Trying antibody mutations against a Paenibacillus FeS cluster protein

The target is an FeS cluster biogenesis domain-containing protein from Paenibacillus.

Target sequence: MGDLTMQEVCSWFEANKDKSIMIKKEDQQDIDQIEINVHEVGVVSFSDTLDAYLSPKAIVLRGSGSIQTHDGEKQSLPEDSYEIPFDGNFHGIQNEKGMEIQTDRASYMITIQ

Starting antibody Fv, numbered sequentially along each chain: VH: QVQLVQSGAEVKKPGSSVKVSCKASGGIISNLAISWVRQAPGQGLEWMGWIVPIKGKTNYAQKFQGRVIITADESSNTAYMELNSLKSEDTAVYYCAKDRTNALSRGVIMLLGGFGIWGQGTMVTVSS VL: DIVLTQTPLSLPVSLGDQASISCRSSQSSNNDNDFIFHHWYLQKPGQSPKLLIYKNSFRESGVPDRFSGSGSGTDFTLKISRVEAEDLGVYFCSQETENLRTTFGAGTKLELK

Here is the predicted structure of the unmutated complex.
């Protein structure tokens, strides 16, 4: 078990492209489940300047998949992508089943199917 | 697939300027991140700067700040690099290169990294 | 200001040899969550550079599996398990920051003994 930086988490996703991945996001009372076959891994900055002083970032996973919302209905991923946003702190922890990600706002449990 | 085709070789006198073009096909230049990289004869690669046209932004290496102007023309799908006040040490092959980074639908860029596509290079010779 | 130091600058080999090229960055990350990417390029005589390895260890499409990249922190390595004639040329490492600024190493010429 080791702490992973955001770059190491991105490398983990890159190494596991074309596998079926389940992501369970927990944000206080909201729980989303995402199933995705990742084709492309990147990072976005939501800053217009590429050098903004306090802008959030996100890991972006592009691929085919679905999201199950709180009402239970399964939908295709909008724009074939899923974002893991963060602003400041980001920690990944690799475990037996895959990975856990803790950001400043949410936790994510990620398993390889 | 994006391809980059550059303008032809140029011979210039010291103190003059050169403007090299880089025409994109197979993609819309506004959605790309384009860098310019030069290589003097027998020497290594030297990054000069980038343009991200959809953001209206450029960024230049400190060495070239004040001498280089990188632009893009959406109507011709072409990027340009202009280098001013030429000296003999500016004799080099000038490349445009597409970063794997690209624009997303929300007007943000996706950082993927690496120059995956290169133009063929443009030899610029500065001689007195 | 970032400096990439490649070693060796010249690497004479026989065909079939294993080759190893090192790249050391002068910069450590300012922040655990900053993106700093390392790439490897090959330039054959009379040609434009070609991307071989992106983000430390991932082969670009069409690159043979005899090429591998590794490294962490400030030290990065490109290995060729069995050198072929088509592998001869100059190898460059590069560092790219999240604001897309790039620095190249000085290059390593892979040449026959």
């Amino acid at each position: 078990m080791g702490d992973l930086t955001m770059q190491e988490v991105c490398s983990w996703f890159e190494a596991n492209k074309d596998k079926s991945i389940m992501i369970k996001k927990e944000d206080q009372q909201d729980i989303d489940q995402i199933e995705i076959n990742v084709h492309e891994v990147g990072v976005v900055s939501f800053s217009d300047t590429l050098d903004a002083y306090l802008s959030p970032k996100a890991i972006v996973l592009r691929g085919s998949g679905s999201i199950q919302t709180h009402d239970g209905e399964k939908q295709s991923l909008p724009e074939d992508s899923y974002e893991i946003p963060f602003d400041g702190n980001f920690h990944g922890i690799q475990n037996e089943k895959g990975m856990e990600i803790q950001t400043d706002r949410a936790s994510y449990m990620i398993t390889i199917q | 697939q994006v391809q980059l085709v550059q303008s032809g070789a140029e011979v210039k006198k010291p103190g003059s300027s050169v403007k090299v073009s880089c025409k994109a096909s197979g993609g819309i230049i506004s959605n790309l991140a384009i860098s310019w990289v030069r290589q003097a004869p027998g020497q290594g690669l030297e990054w000069m700067g980038w343009i991200v046209p959809i953001k209206g932004k450029t960024n230049y290496a400190q060495k070239f700040q004040g001498r280089v102007i990188i632009t893009a023309d959406e109507s011709s799908n072409t990027a340009y690099m202009e280098l001013n006040s030429l000296k003999s040490e500016d004799t080099a092959v000038y490349y445009c290169a597409k970063d794997r980074t690209n624009a997303l639908s929300r007007g943000v860029i996706m950082l993927l990294g690496g120059f995956g596509i290169w133009g063929q290079g443009t030899m610029v010779t500065v001689s007195s | 200001d970032i400096v990439l130091t490649q070693t060796p600058l010249s690497l004479p080999v026989s065909l079939g040899d294993q080759a190893s090229i090192s790249c050391r960055s002068s910069q450590s990350s300012n922040n655990d969550n900053d993106f700093i990417f390392h790439h490897w390029y090959l330039q054959k005589p009379g040609q434009s550079p070609k991307l071989l390895i992106y983000k430390n260890s991932f082969r670009e499409s069409g690159v043979p599996d005899r090429f591998s990249g590794s490294g962490s922190g400030t030290d990065f390595t490109l290995k060729i398990s069995r050198v072929e004639a088509e592998d001869l040329g100059v190898y460059f490492c590069s560092q790219e920051t999240e604001n897309l600024r790039t620095t190249f190493g000085a290059g390593t010429k892979l040449e026959l003994k």

Nothing here is tested in a laboratory: the structures and all changes in binding are a model's predictions.

The first variant combines heavy L104W/L111G with light Y54S. Heavy Leu104 grazes target Val44 and Arg62, heavy Leu111 lies against target Val43 and pairs with its backbone, and light Tyr54 hydrogen-bonds to target Glu14. The variant underperforms the starting design in silico and is dropped. No reliable pose emerges, so contacts cannot explain why.

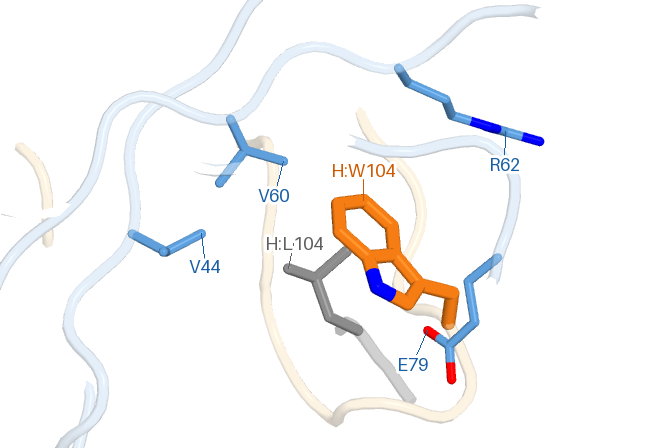
Heavy L104W, with the old side chain gray, the new one orange, and target Val44, Val60, Arg62 and Glu79 blue. These views use one predicted model apiece and draw its polar contacts as dashes; the discussion ignores those that don't recur across predictions.

Light F35T replaces a CDR-L1 ring that rests against target Met6, Gln7, Cys10 and Val43. The modelled interaction gets much stronger, and this becomes the running best. Threonine keeps the Met6 and Val43 contacts, while heavy Asn102 gains a hydrogen bond to target Glu40 and heavy Ile109 meets target Ser45. The smaller side chain probably lets the neighboring loops settle better.

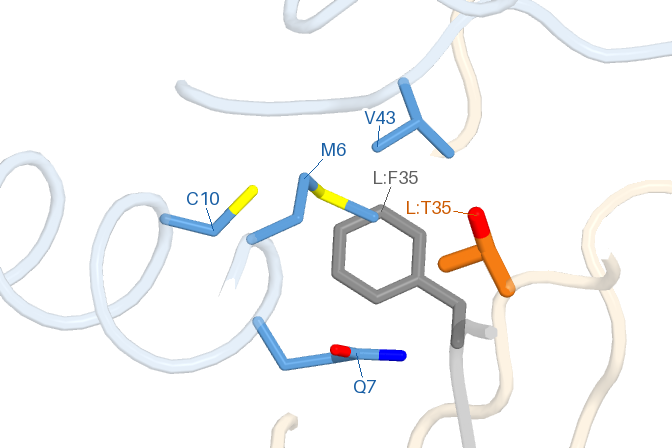
Light F35T beside target Met6, Gln7, Cys10 and Val43.

Next comes heavy L104Y with light N33T/D34S. Heavy Leu104 contacts target Arg62, the light Asn33 backbone hydrogen-bonds to target Lys57, and light Asp34 skims target Gln7 and Lys57. The calculation strongly disfavors the set. The tyrosine adds target Val60, the threonine meets target Phe86, and the serine backbone bonds to Gln7. However, heavy Asn102 releases target Glu40 and heavy Ile109 releases target Ser45, which may outweigh those gains.

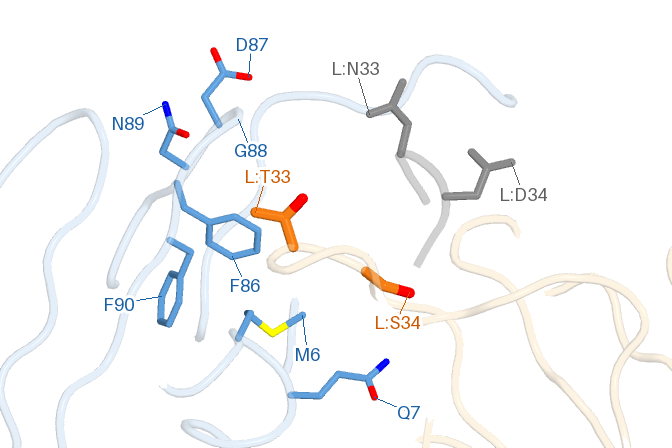
Light N33T/D34S near target Met6, Gln7 and Phe86, with the old binder laid onto the new pose.

Heavy I109L is tried with light F37G/L100I. Heavy Ile109 pairs with the backbone of target Ser45 and, like light Leu100, touches target Phe46; light Phe37 covers target Val43. This variant underperforms the running best in silico by a wide margin. The pose shifts, and the new residues make glancing contact at most. Lost grip along this target strand is a likely cause, though no single mutation can be blamed.

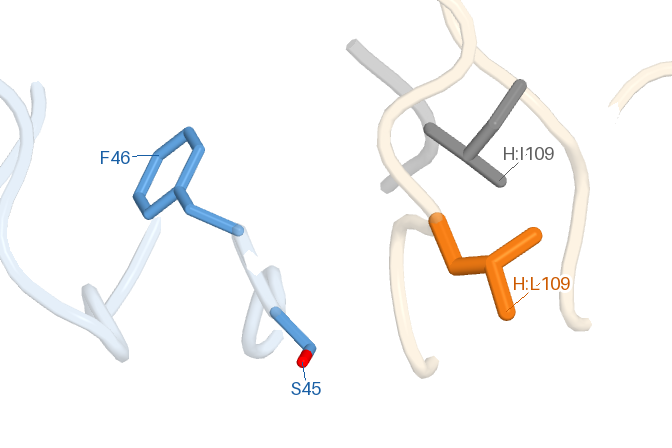
Heavy I109L beside target Ser45 and Phe46.

Heavy L111N alone changes the CDR-H3 leucine lying on target Val43. The modelled interaction becomes far weaker. Asparagine keeps the backbone hydrogen bond, but neither it nor light Phe37 now packs against Val43. A polar amide appears to be a poor neighbor for this hydrophobic spot.

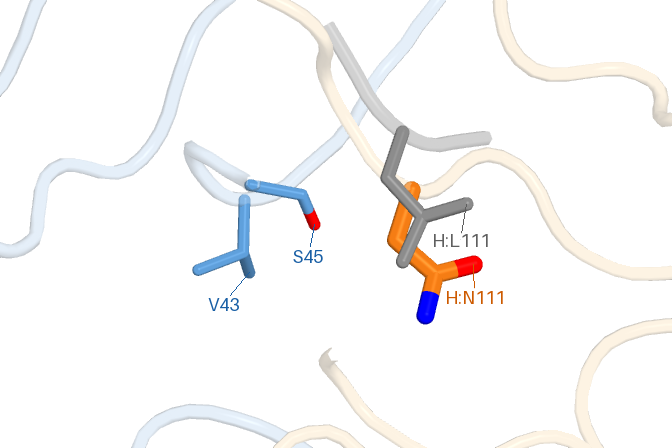
Heavy L111N beside target Val43 and Ser45.

Heavy K55R alters a CDR-H2 lysine that leans on target Phe46. The calculation is essentially indifferent, so lysine stays. Arginine retains that contact and adds a salt bridge to target Asp48, whose benefit may be offset by the cost of shedding water.

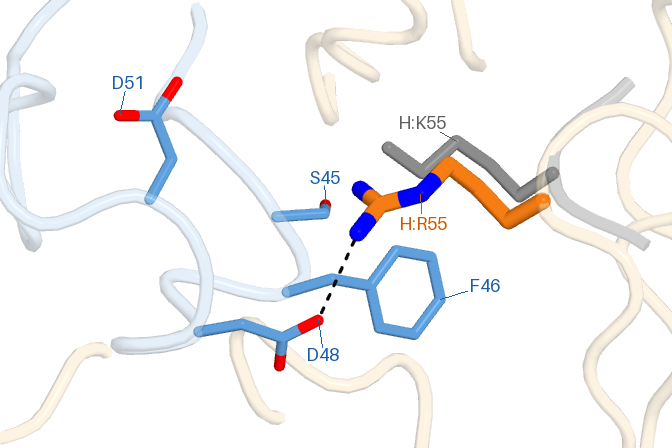
Heavy K55R near target Phe46, Asp48 and Asp51.

Another variant joins heavy V108A to light I36L/L100I. Heavy Val108 sits on target Val44, light Ile36 brushes target Gln7, and light Leu100 contacts target Phe46. It is heavily disfavored by the calculation. In a shifted pose, the alanine touches Val44 and Phe46, light Leu36 remains marginal, and light Ile100 leaves Phe46. Heavy Ile109 also loses its backbone pairing with target Ser45, a plausible part of the cost.

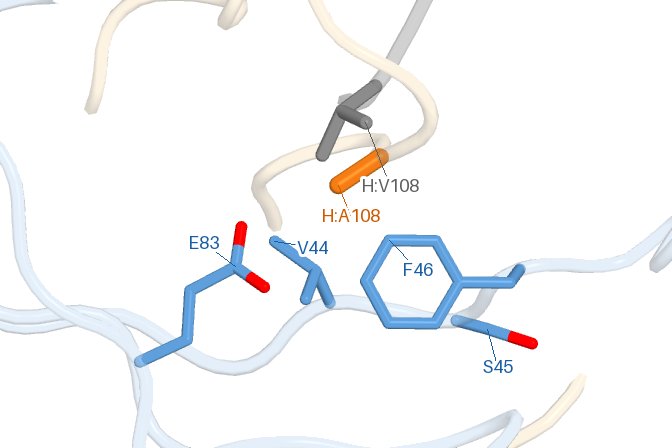
Heavy V108A near target Val44, Ser45 and Phe46.

Heavy N102D/I109L/L111D changes residues that hydrogen-bond to target Glu40, Ser45 and Val43, respectively. The modelled interaction weakens sharply. Heavy Asp102 forms a salt bridge with target Arg62 but sits near the like-charged Glu40. Heavy Leu109 loses the Ser45 pairing, and heavy Asp111 keeps only its backbone bond. Repulsion, altered branching and a charge beside Val43 could each contribute.

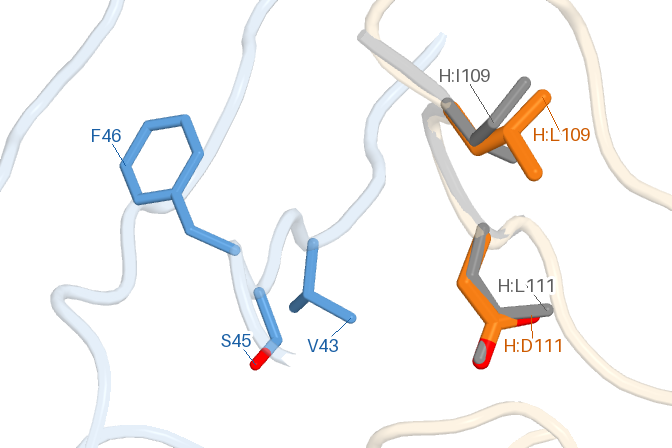
Heavy I109L/L111D beside target Val43, Ser45 and Phe46.

Heavy N102T/M110I comes with light T35V. Heavy Asn102 bonds to target Glu40, heavy Met110 stretches across target Glu40, Val41, Gly42, Val60 and Arg62, and light Thr35 touches target Met6 and Val43. The variant outperforms the running best in silico, and all three mutations are carried forward. Heavy Thr102 meets Arg62, heavy Ile110 covers target Gly42, Val44 and Val60, and light Val35 contacts Val43 and target Phe86. Heavy Arg106 also gains a salt bridge to target Asp51. Compact hydrophobic side chains may suit the two nonpolar patches, though this variant cannot apportion the credit.

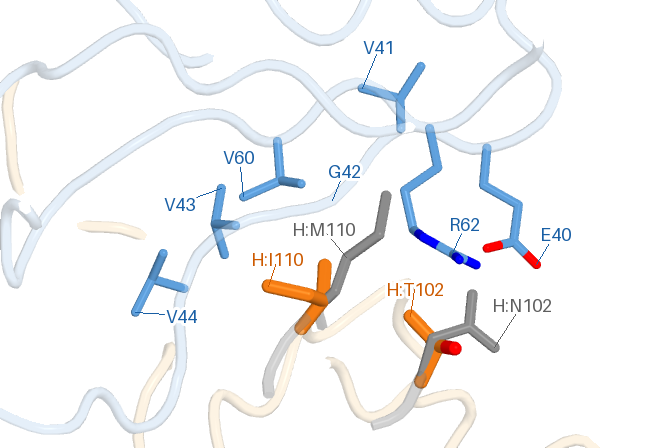
Heavy N102T/M110I near target Glu40, Gly42, Val44, Val60 and Arg62.

Light D34S removes a charge that only skims target Met6 and Gln7. The modelled interaction is about unchanged, and aspartate stays. The backbones of light Ser34 and Ser29 gain hydrogen bonds to Gln7, which apparently add little.

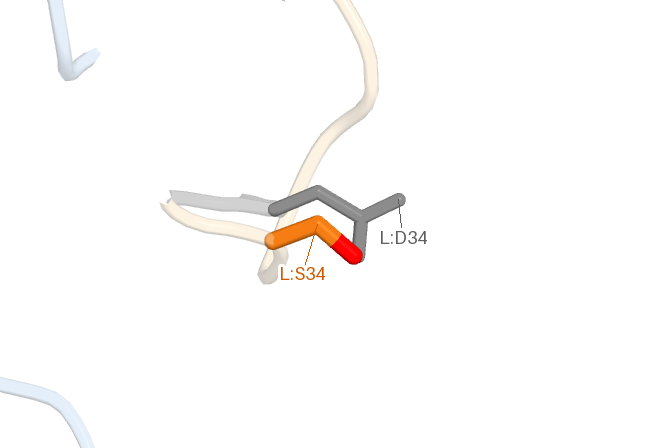
Light D34S, with no target residue close enough to be drawn.

Heavy I110M restores methionine where isoleucine covers target Gly42, Val44 and Val60. The calculation disfavors it strongly. Methionine reaches target Glu40 and Arg62 but leaves Val60; the pose shifts, and heavy Trp50 and Lys55 come off target Phe46. This single change shows that isoleucine matters in the running best, probably because its short, branched shape fits the surface over Gly42.

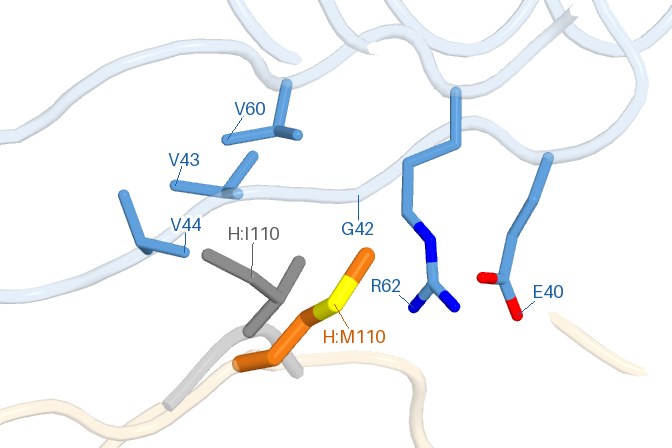
Heavy I110M near target Glu40, Gly42, Val44, Val60 and Arg62.

Heavy I29V trims a CDR-H1 residue with no lasting target contact. It performs about level with the running best in silico and is not kept. Valine makes no steady contact either, which likely explains the indifference.

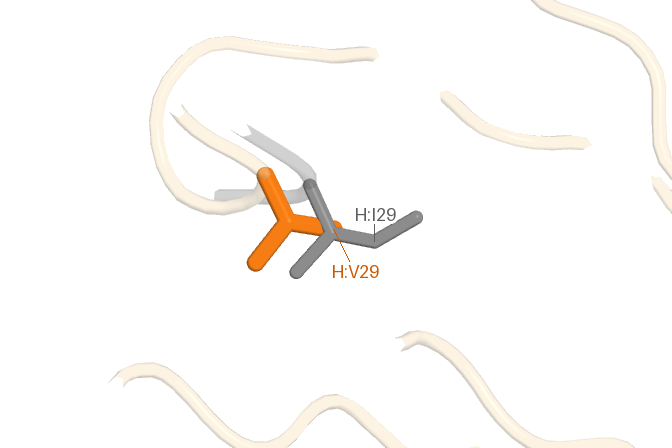
Heavy I29V, with no target residue near enough to show.

Heavy T101L is paired with light N33T/N99T. Heavy Thr101 has no stable target partner, light Asn33 hydrogen-bonds to the backbone of target Phe86 and Gly88, and light Asn99 grazes target Ser45. The modelled interaction gets weaker. Light Thr33 still touches Phe86 but trades those bonds for one from its backbone to target Lys57, while the other new residues stay peripheral. Losing the amide's hold on this target loop may contribute, although contacts change elsewhere too.

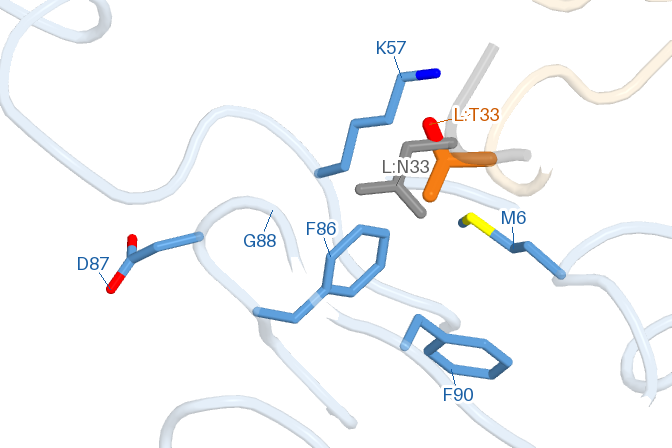
Light N33T near target Lys57, Phe86 and Gly88.

Heavy R100I/V108I is combined with light D32N. Heavy Arg100 makes no persistent target contact, heavy Val108 brushes target Phe46, Ser47 and Leu54, and light Asp32 rests on target Thr5. In silico, the combination greatly underperforms. Light Asn32 keeps Thr5, and heavy Ile100 remains unengaged. Heavy Ile108 takes up target Val44 while heavy Ile110 loses it, suggesting that the larger residue displaces its neighbor.

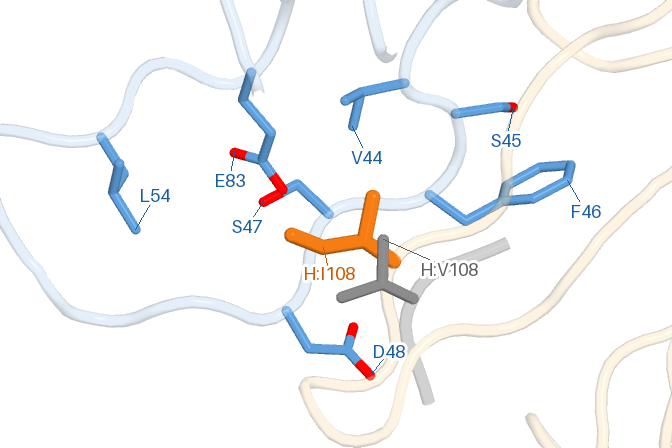
Heavy V108I near target Val44, Phe46, Ser47 and Leu54.

Heavy S105H/I110V is tried with light K55L. Heavy Ser105 hydrogen-bonds to target Glu79, and heavy Ile110 covers the patch around target Gly42. Light Lys55 forms a salt bridge with target Glu14 and bonds to the backbone of target Val41. The variant is strongly disfavored by the calculation. With no dependable pose, the cause is uncertain, although leucine cannot make either of the lysine's polar bonds.

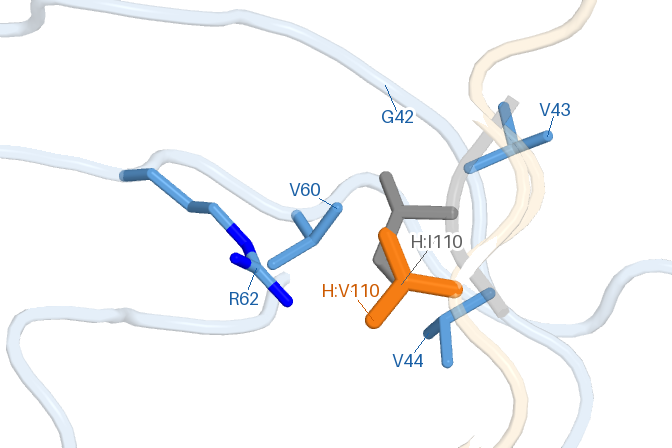
Heavy I110V near target Gly42, Val44 and Val60.

Light D32N alone neutralizes the aspartate resting on target Thr5. The modelled interaction stays much the same, and aspartate is retained. Asparagine has no steady contact here, so touching Thr5 seems dispensable. This points to heavy R100I/V108I as the likelier source of the earlier loss.

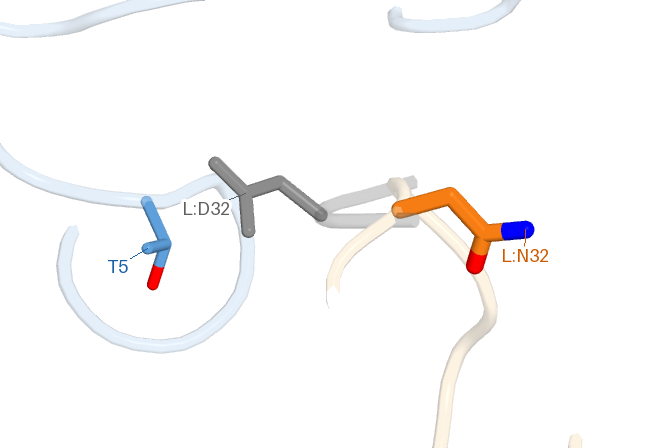
Light D32N beside target Thr5.

The overall best carries heavy N102T/M110I and light F35V, reached by way of threonine. It far outperforms the starting design in silico, and its interface is predicted with confidence.

Final sequence: VH: QVQLVQSGAEVKKPGSSVKVSCKASGGIISNLAISWVRQAPGQGLEWMGWIVPIKGKTNYAQKFQGRVIITADESSNTAYMELNSLKSEDTAVYYCAKDRTTALSRGVIILLGGFGIWGQGTMVTVSS VL: DIVLTQTPLSLPVSLGDQASISCRSSQSSNNDNDVIFHHWYLQKPGQSPKLLIYKNSFRESGVPDRFSGSGSGTDFTLKISRVEAEDLGVYFCSQETENLRTTFGAGTKLELK

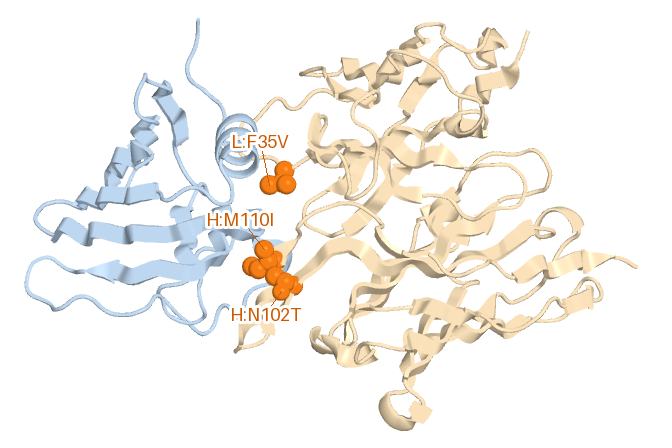
The whole final complex, with the target pale blue, the binder pale orange and the side chains that differ from the start as orange spheres.

The predictions favor a binder that lays CDR-H3 along the target strand from Val43 to Phe46, with heavy Ile109 and Leu111 supplying backbone hydrogen bonds. The clearest side-chain preferences are isoleucine over methionine at heavy 110, nonpolar leucine over asparagine at heavy 111, and a small branched residue over phenylalanine at light 35. Hydrophobic contacts flank this core, with light Phe37 on target Val43, and heavy Trp50 and light Leu100 on target Phe46.

The favored design also keeps polar links from light Tyr54 and Lys55 to target Glu14, heavy Ser105 to target Glu79, and light Asn33 to the target's Phe86 loop, though these residues are only changed in combinations. The calculations argue against putting polar or charged side chains at heavy 111 and against changes that pull heavy Ile109 off the strand. Extra salt bridges or hydrogen bonds at the rim bring little predicted benefit.